# Tuning an antibody Fv against an archaeal DUF1805 protein

The surface this antibody Fv covered on its target, a DUF1805 domain-containing protein from Archaea, consisted mostly of loops, with a few strand and helix residues. It mixed tyrosines, glycines, prolines and valines with charged lysines and glutamates.

Target sequence: MLIEQIPLENGCALCLRFEMQKYPLLVIRAEKGFLMCGYLNVSAAETLGDTAAKVKGVQSFEDMLKAPVVEVTKFAEELGIEVGITGREALEKMF

Starting Fv: VH: EVQLVQSGAEVKKPGASVKVSCKASGYTYRGFLMHWVRQAPGQGLEWIGYIIYLSGAATYRRKFQGRVTMTADTSTSTVYMELSSLRSEDTAVYYCARTLLMDGILPMDYWGQGTLVTVSS VL: DVQVTQSPSSLSASVGDRVTITCRSSQSLLDYYGINELSWYLHKPGKAPQLLIYEASTRASGVPDRFSGSGSGTDFTLTISSLQPEDFATYYCQQNYSLTWTFGQGTKVEIK

Here is the predicted structure of the unmutated complex.
Amino acid sequence: MLIEQIPLENGCALCLRFEMQKYPLLVIRAEKGFLMCGYLNVSAAETLGDTAAKVKGVQSFEDMLKAPVVEVTKFAEELGIEVGITGREALEKMF
Amino acid sequence: EVQLVQSGAEVKKPGASVKVSCKASGYTYRGFLMHWVRQAPGQGLEWIGYIIYLSGAATYRRKFQGRVTMTADTSTSTVYMELSSLRSEDTAVYYCARTLLMDGILPMDYWGQGTLVTVSS
Amino acid sequence: DVQVTQSPSSLSASVGDRVTITCRSSQSLLDYYGINELSWYLHKPGKAPQLLIYEASTRASGVPDRFSGSGSGTDFTLTISSLQPEDFATYYCQQNYSLTWTFGQGTKVEIK
């Protein structure tokens, strides 16, 4: 398990990498929400009231920041987080 | 109707740069990637990279890192690819292609007509 | 980097033949949702490439029923059930599992 903090423009995010069997679980949490990889489900996050955005095709925290957001919860939309921005840009709106 | 219209053919000398444009029309959805793919004479298709249209952020194949720059102008619905330090091996037809970001990353469904770039002395 | 390799590099066939092209990936293309991130394209000289199949087996809009895709994980197949005159072209598989996309080297289908 790897836990890192990364400084972003608007705050410091907590990054989690947990090695599952074949794929890593990757999450980057900001103050008001989080960026998820494919292991997590946006529909479930939305049902729970989470501010969340998802990226695909990622194998590292750097990939997470560079990748396009492909899905968001409605609570993320309320913060101006939209499909077609980067994961970094989505996290910056979560502080 | 969806259209991707590219700029015309270019002839360049080694060491120069070329900038190819790709204008998108026929759709208003902005959540897409624009890819650039080339084919040199007698060779297969080669992916160069993509730009995230709204963000302006790009991802490049490692071999092109440092020589390629992609930009987007959302006011004109146009994406650009600039390739610098041209070599004869860069002679190819260059294509733009879009992928929609809709609950995932969709395939390259629409392609530009291609732009021939010739690098010769 | 995820590599994809096609077989054969070329083949000769007659109209009406059944044609099979394979694509092998250096790692599994099966994503977290059970979707295989592999596409097939047709390319003729002087024309833009055309999408045929995506998600390994889903036919793109307007693509004839004679084209079908199959496979999962690392091994994939494009089948043309009855080759038509317009099907003589080069075919490419392409992975979009990772952020960096790759094409196979291509399979040229020629008239016999």

All structures and changes in binding described here were predicted by computation, and none was measured. Binder residues carry HC (heavy chain) or LC (light chain), while residues without a prefix belong to the target. Numbering runs sequentially along each chain. Each round tested one mutation on the template, meaning the best design up to that point.

## Round 1: LC Tyr97 to Ile

LC Tyr97, in CDR-L3, rested against the target's Tyr23. With Ile in its place the modelled interface improved, and this variant became the template.

The Ile only grazed Tyr23 and Gly57, and LC Leu99 lost its contact with Asp63. A smaller side chain may have let the loop settle more comfortably, but the contacts do not explain the gain.

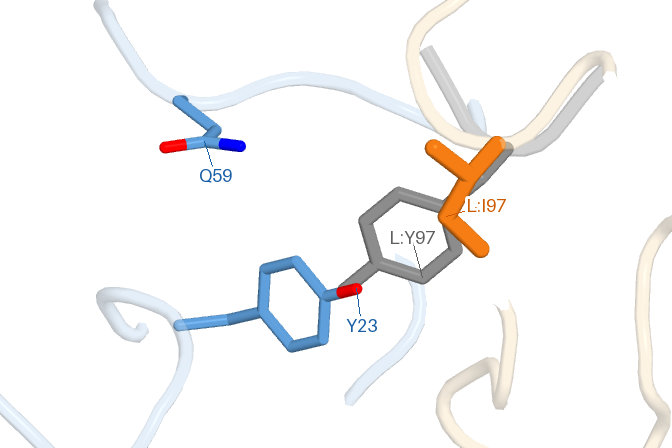
LC Tyr97 to Ile near Tyr23 and Gln59, with the old side chain in gray, the new one in orange and target residues in blue. Here and below, any dashes link polar atoms that lie close in one sampled model; the text follows the consensus of the predictions, so the two can differ.

## Round 2: HC Gly31 to Met

HC Gly31 in CDR-H1, which made only glancing contact with Val83, was changed to Met. Predicted affinity was lower, so the template stayed.

The Met packed against Val83, and HC Ser55 gained a hydrogen bond to Glu89. However, HC Leu54 left Glu82, and the backbone hydrogen bond between HC Asp103 and Val70 disappeared. Making room for a side chain here may have shifted the neighboring loops.

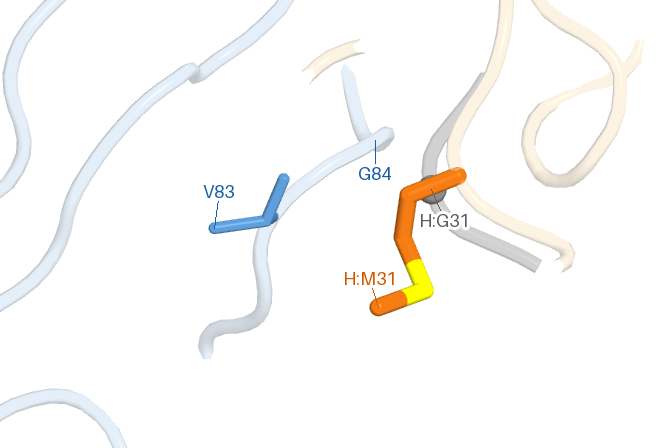
HC Gly31 to Met beside the target's Val83 and Gly84.

## Round 3: HC Ile105 to Thr

In CDR-H3, HC Ile105 lightly touched Val70. Its replacement by Thr was disfavored by the calculation and was dropped.

The Thr brushed Lys56, HC Asp103 formed a salt bridge with Lys54, and the backbone of HC Gly104 hydrogen-bonded to Lys56. Meanwhile, HC Asp103 lost its backbone bond to Val70. The loop seemed to have turned toward the lysines, at the cost of a more useful hold on the strand.

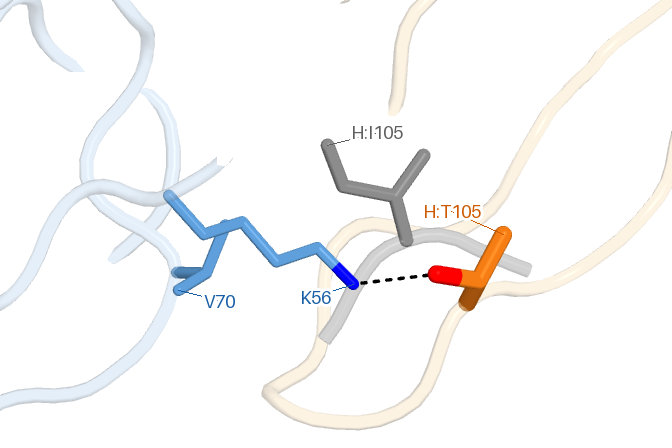
HC Ile105 to Thr, shown with Lys56 and Val70 of the target.

## Round 4: LC Leu99 to Asn

LC Leu99 in CDR-L3 lay against Gly57, Ala67 and Pro68. When it became Asn, the modelled interface deteriorated sharply, and Leu was kept.

The Asn found no lasting partner. LC Asp31 also lost its salt bridge to Lys56, and LC Tyr32 came off Tyr39. Asn is close to Leu in size but polar, so the likely problem was the loss of a hydrophobic anchor that also steadied CDR-L1.

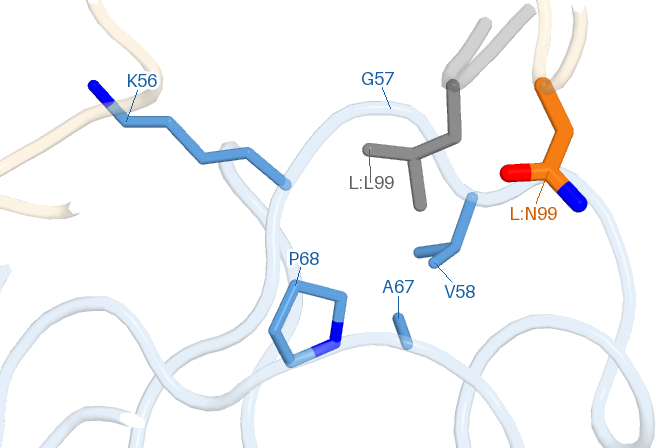
LC Leu99 to Asn among the target's Lys56, Gly57, Ala67 and Pro68.

## Round 5: HC Gly31 to Trp

HC Gly31, just within reach of Val83, was next replaced by Trp. The variant underperformed the template in silico and was set aside.

The Trp packed against Val83 and hydrogen-bonded to its backbone and to Glu82, so the contacts alone do not account for the result. Since Met also fared worse, the loop may depend on glycine's small size or backbone freedom.

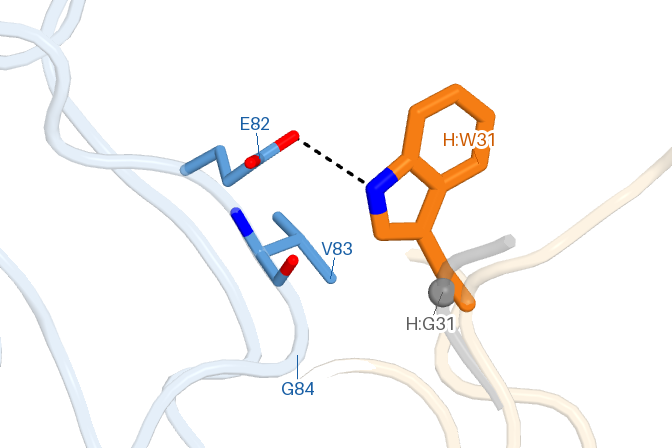
HC Gly31 to Trp next to target residues Glu82, Val83 and Gly84.

## Round 6: HC Leu101 to Val

HC Leu101 in CDR-H3 sat on Pro68. Shortening it to Val gave lower predicted affinity, leaving the template unchanged.

The Val contacted Val70 and Val83 instead of the proline. In CDR-H2, HC Ile52 lost Gly84, and HC Leu54 moved from Glu82 to Ile85. A side chain that branches next to the backbone probably fitted this site differently enough to disturb the surrounding packing.

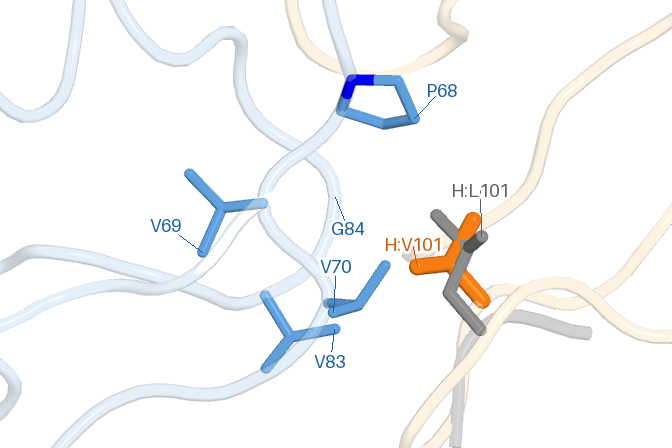
HC Leu101 to Val facing the target's Pro68, Val70 and Val83.

## Round 7: HC Ser55 to Tyr

HC Ser55 in CDR-H2 skimmed Gly84, Ile85, Thr86 and Glu89. Tyr at this position was strongly disfavored by the calculation and was discarded.

The complex could not be modelled with confidence, so there were no new contacts to interpret. Plausibly, the serine lay too close to the target loop to leave space for an aromatic ring.

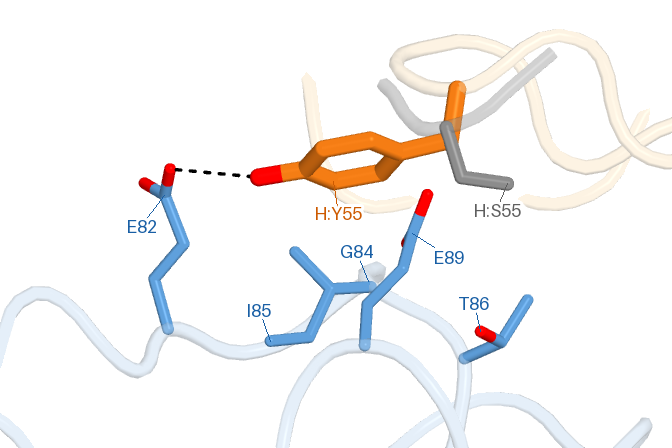
HC Ser55 to Tyr with the target's Gly84, Ile85, Thr86 and Glu89.

## Round 8: HC Leu101 to Ile

HC Leu101, resting on Pro68, was exchanged for its isomer Ile. The modelled interface deteriorated, and Leu remained.

The Ile kept Pro68 and added Val70 and Val83, but HC Ile52 lost Gly84 and HC Asp103 lost its backbone bond to Val70. As with Val, beta branching appeared to buy local contacts at the expense of others. Equal size and similar hydrophobicity did not make the isomers interchangeable.

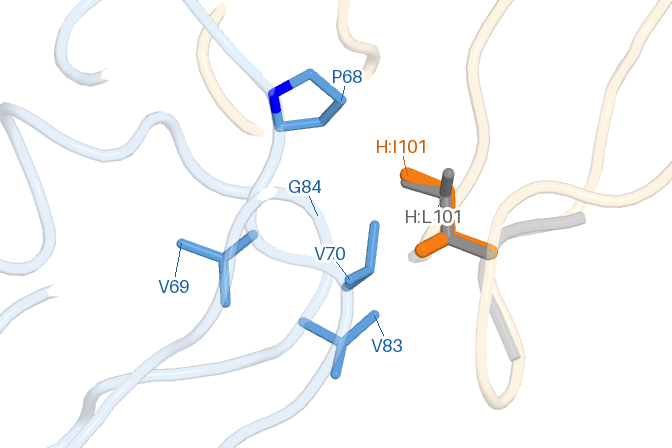
HC Leu101 to Ile near Pro68, Val70, Val83 and Gly84 on the target.

## Round 9: HC Leu101 to Phe

The same Pro68 partner, HC Leu101, was then changed to Phe. Predicted affinity was far lower, and the mutation was not kept.

No reliable binding arrangement emerged. The rigid ring was probably too bulky for a site shared with HC Leu33 and HC Ile52. Together with Val and Ile, this suggested a preference for leucine's particular shape.

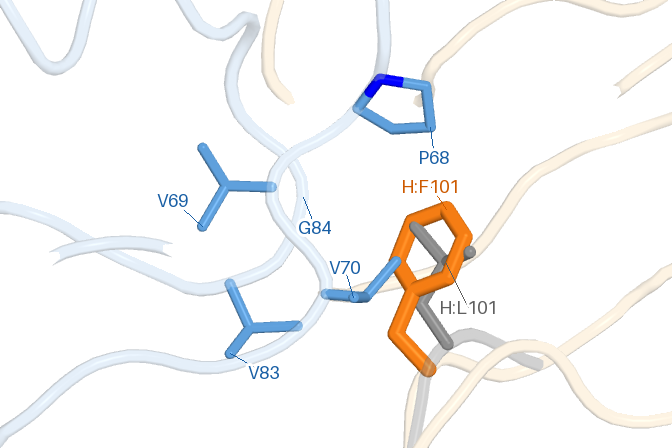
HC Leu101 to Phe alongside the target's Pro68, Val69 and Val70.

## Round 10: HC Ser55 to Asp

HC Ser55, in faint contact with Gly84 through Thr86 and with Glu89, became Asp. In silico, this design underperformed the template, which was retained.

The Asp packed against Ile85 and Thr86 and hydrogen-bonded to the backbone and side chain of Thr86. HC Ile52 gained Ile85, while HC Leu54 lost Glu82. The new bonds may not have repaid the cost of fitting a larger, negatively charged group near Glu89.

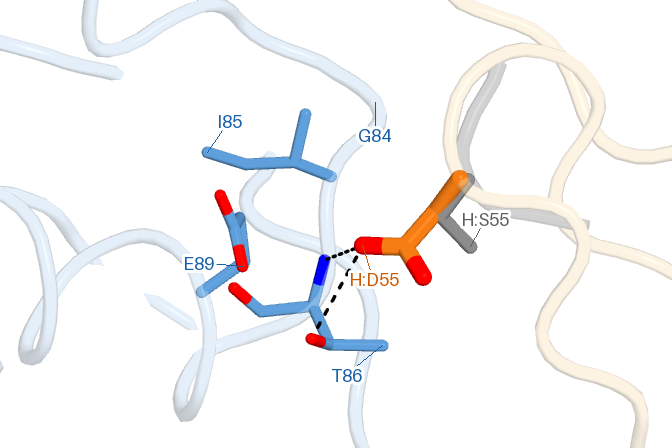
HC Ser55 to Asp beside target residues Ile85, Thr86 and Glu89.

## Round 11: HC Arg30 to Phe

HC Arg30 in CDR-H1 had a marginal contact with Glu82. The calculation disfavored Phe here, so Arg stayed.

The Phe made no persistent contact with the target. HC Ser55 gained a hydrogen bond to Glu89, but HC Leu54 slipped off Glu82. Even a loosely placed arginine can attract a nearby glutamate, and losing that attraction was a likely cost.

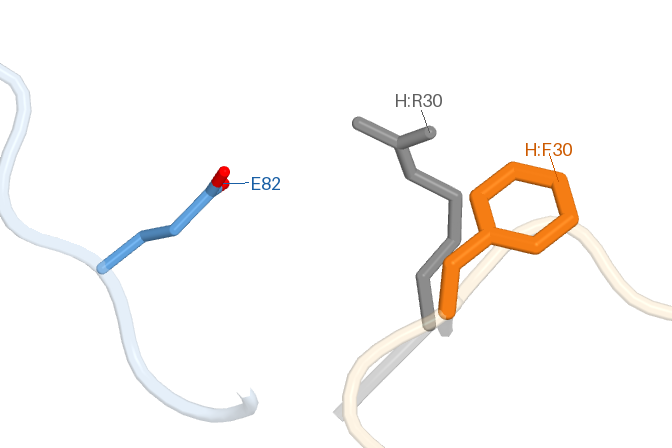
HC Arg30 to Phe and the target's Glu82.

## Round 12: HC Ser55 to Arg

Arg was tried in place of HC Ser55, which bordered Gly84, Ile85, Thr86 and Glu89. The modelled interface deteriorated greatly, and the template kept Ser.

The prediction gave no trustworthy placement of the Fv. Although Arg could in principle pair with Glu89, aromatic, acidic and basic replacements had now all fared worse, the bulky ones most of all. That pointed to limited space as the main constraint.

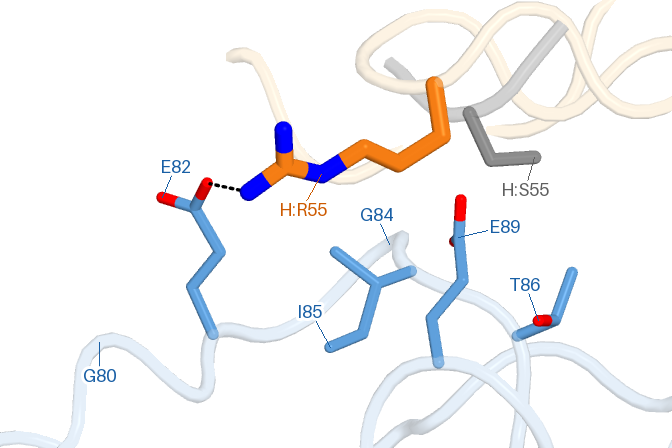
HC Ser55 to Arg amid the target's Glu82, Gly84, Thr86 and Glu89.

## Round 13: HC Ile52 to Asn

HC Ile52 in CDR-H2 spanned Pro68 and Gly84. The Asn variant underperformed by a wide margin in silico and was dropped.

Its docking was too uncertain for contacts to be read. The Ile probably tied the two target loops into one nonpolar contact surface, a job poorly suited to an amide that needs hydrogen-bond partners when buried.

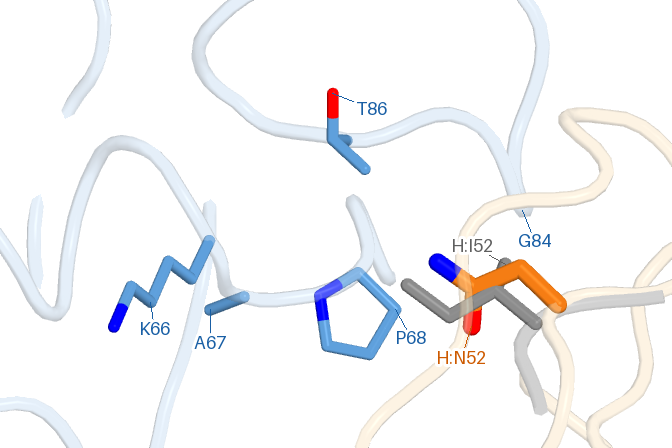
HC Ile52 to Asn near Ala67, Pro68 and Gly84 of the target.

## Round 14: LC Leu99 to Arg

LC Leu99, which covered Gly57, Ala67 and Pro68, was mutated to Arg. Predicted affinity came out much lower, so Leu again stayed.

The Arg formed a salt bridge with Asp63 but gave up the leucine's packing. As with Asn, uncovering this nonpolar patch seemed expensive, and an ion pair apparently could not compensate.

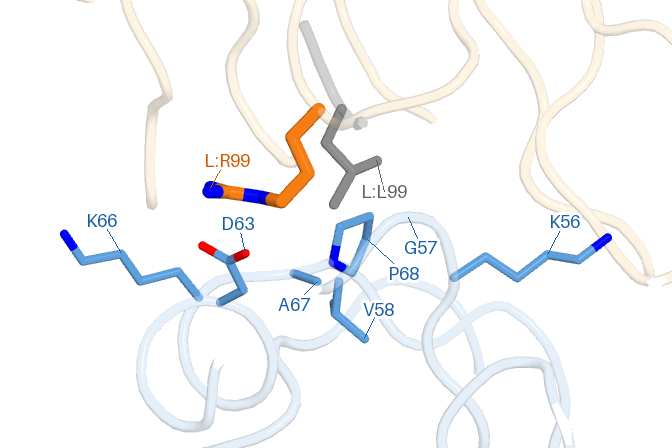
LC Leu99 to Arg with target residues Gly57, Asp63, Ala67 and Pro68.

## Round 15: LC Tyr32 to Gln

LC Tyr32 in CDR-L1 nestled against Tyr23, Cys37, Gly38 and Tyr39. Changing it to Gln was favored by the calculation, and the mutation joined the template.

The Gln held on to Tyr23, Gly38 and Tyr39 but not Cys37. Elsewhere, HC Asp103 gained packing against Glu71, and LC Tyr33 lost its hydrogen bond to Lys54. A slimmer, flexible amide may suit this stretch of loop better, though the contacts offered no clear explanation.

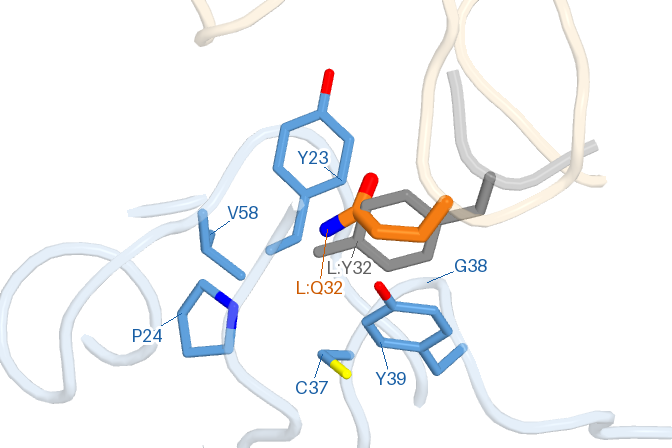
LC Tyr32 to Gln among the target's Tyr23, Pro24, Cys37, Gly38 and Tyr39.

## Round 16: HC Tyr50 to Val

HC Tyr50 in CDR-H2 only just reached Pro68. With Val there, predicted affinity was lower, and the change was not carried forward.

The Val had no stable target contact. LC Tyr33 gained packing against Gly38 and Lys56, but HC Ile105 lost Val70, LC Gln32 lost Gly38, and the salt bridge from LC Glu37 to Lys56 broke. Such scattered effects suggested that the tyrosine supported the arrangement of loops across both chains.

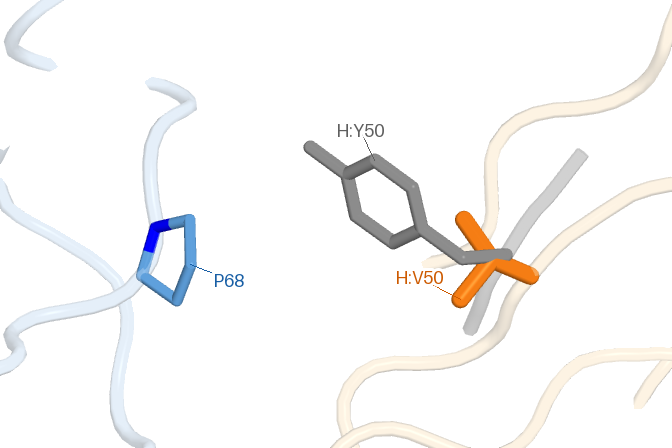
HC Tyr50 to Val, shown with the target's Pro68.

## Round 17: LC Tyr33 to Glu

LC Tyr33 in CDR-L1 by now made only light contact with Gly38, Asn41 and Lys54. The Glu variant outperformed the template in silico and replaced it.

The Glu formed salt bridges with Lys54 and Lys56, and LC Gln32 gained hydrogen bonds to the backbones of Pro24 and Gly38. A carboxylate likely complemented the lysines better than a loosely held ring, and may also have helped seat its neighbor.

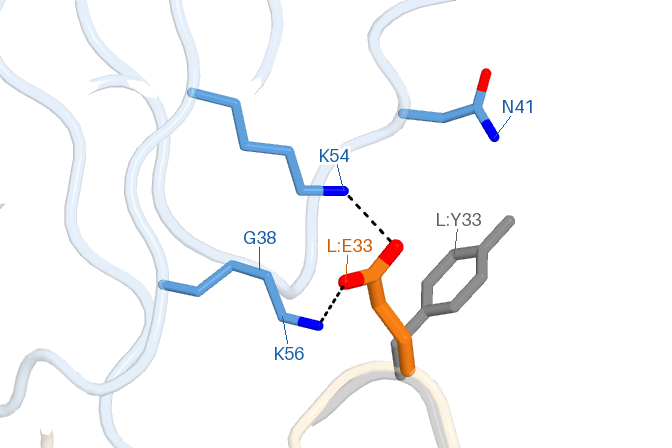
LC Tyr33 to Glu near Gly38, Asn41, Lys54 and Lys56 on the target.

## The best design and what the target wants

The best design combined LC Tyr97 to Ile, LC Tyr32 to Gln and LC Tyr33 to Glu with an unchanged heavy chain. Its predicted affinity was far higher than that of the starting Fv, and its interface was modelled with confidence.

Final Fv: VH: EVQLVQSGAEVKKPGASVKVSCKASGYTYRGFLMHWVRQAPGQGLEWIGYIIYLSGAATYRRKFQGRVTMTADTSTSTVYMELSSLRSEDTAVYYCARTLLMDGILPMDYWGQGTLVTVSS VL: DVQVTQSPSSLSASVGDRVTITCRSSQSLLDQEGINELSWYLHKPGKAPQLLIYEASTRASGVPDRFSGSGSGTDFTLTISSLQPEDFATYYCQQNISLTWTFGQGTKVEIK

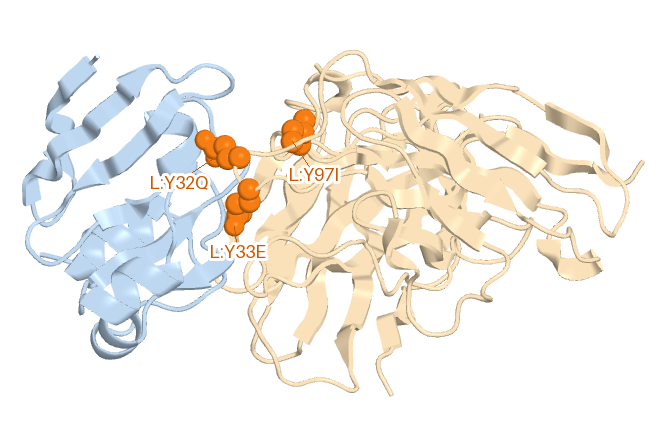
The whole final complex, with the target in pale blue, the binder in pale orange and the side chains that differ from the start as orange spheres.

The predictions favored an aliphatic core around Pro68, built from HC Leu33, HC Ile52, HC Leu101 and LC Leu99. Beside it, HC Leu54 covered Glu82 and Gly84, while HC Ile105 and the backbone of HC Asp103 held Val70.

Around that core, they favored complementary polar groups. LC Asp31, LC Glu33 and LC Glu37 faced the Lys54 and Lys56 patch, HC Arg30 formed a salt bridge with Glu82 in the final model, and LC Gln32 bonded to target backbone. Ile was preferred over Tyr at LC 97.

The calculation disfavored polar replacements at HC 52, HC 105 and LC 99, beta-branched or aromatic residues at HC 101, added bulk at HC Gly31 and HC Ser55, and trimming HC Tyr50. Several of those mutations made new contacts and still underperformed in silico, so any local gain is best weighed against what the rest of the interface gives up.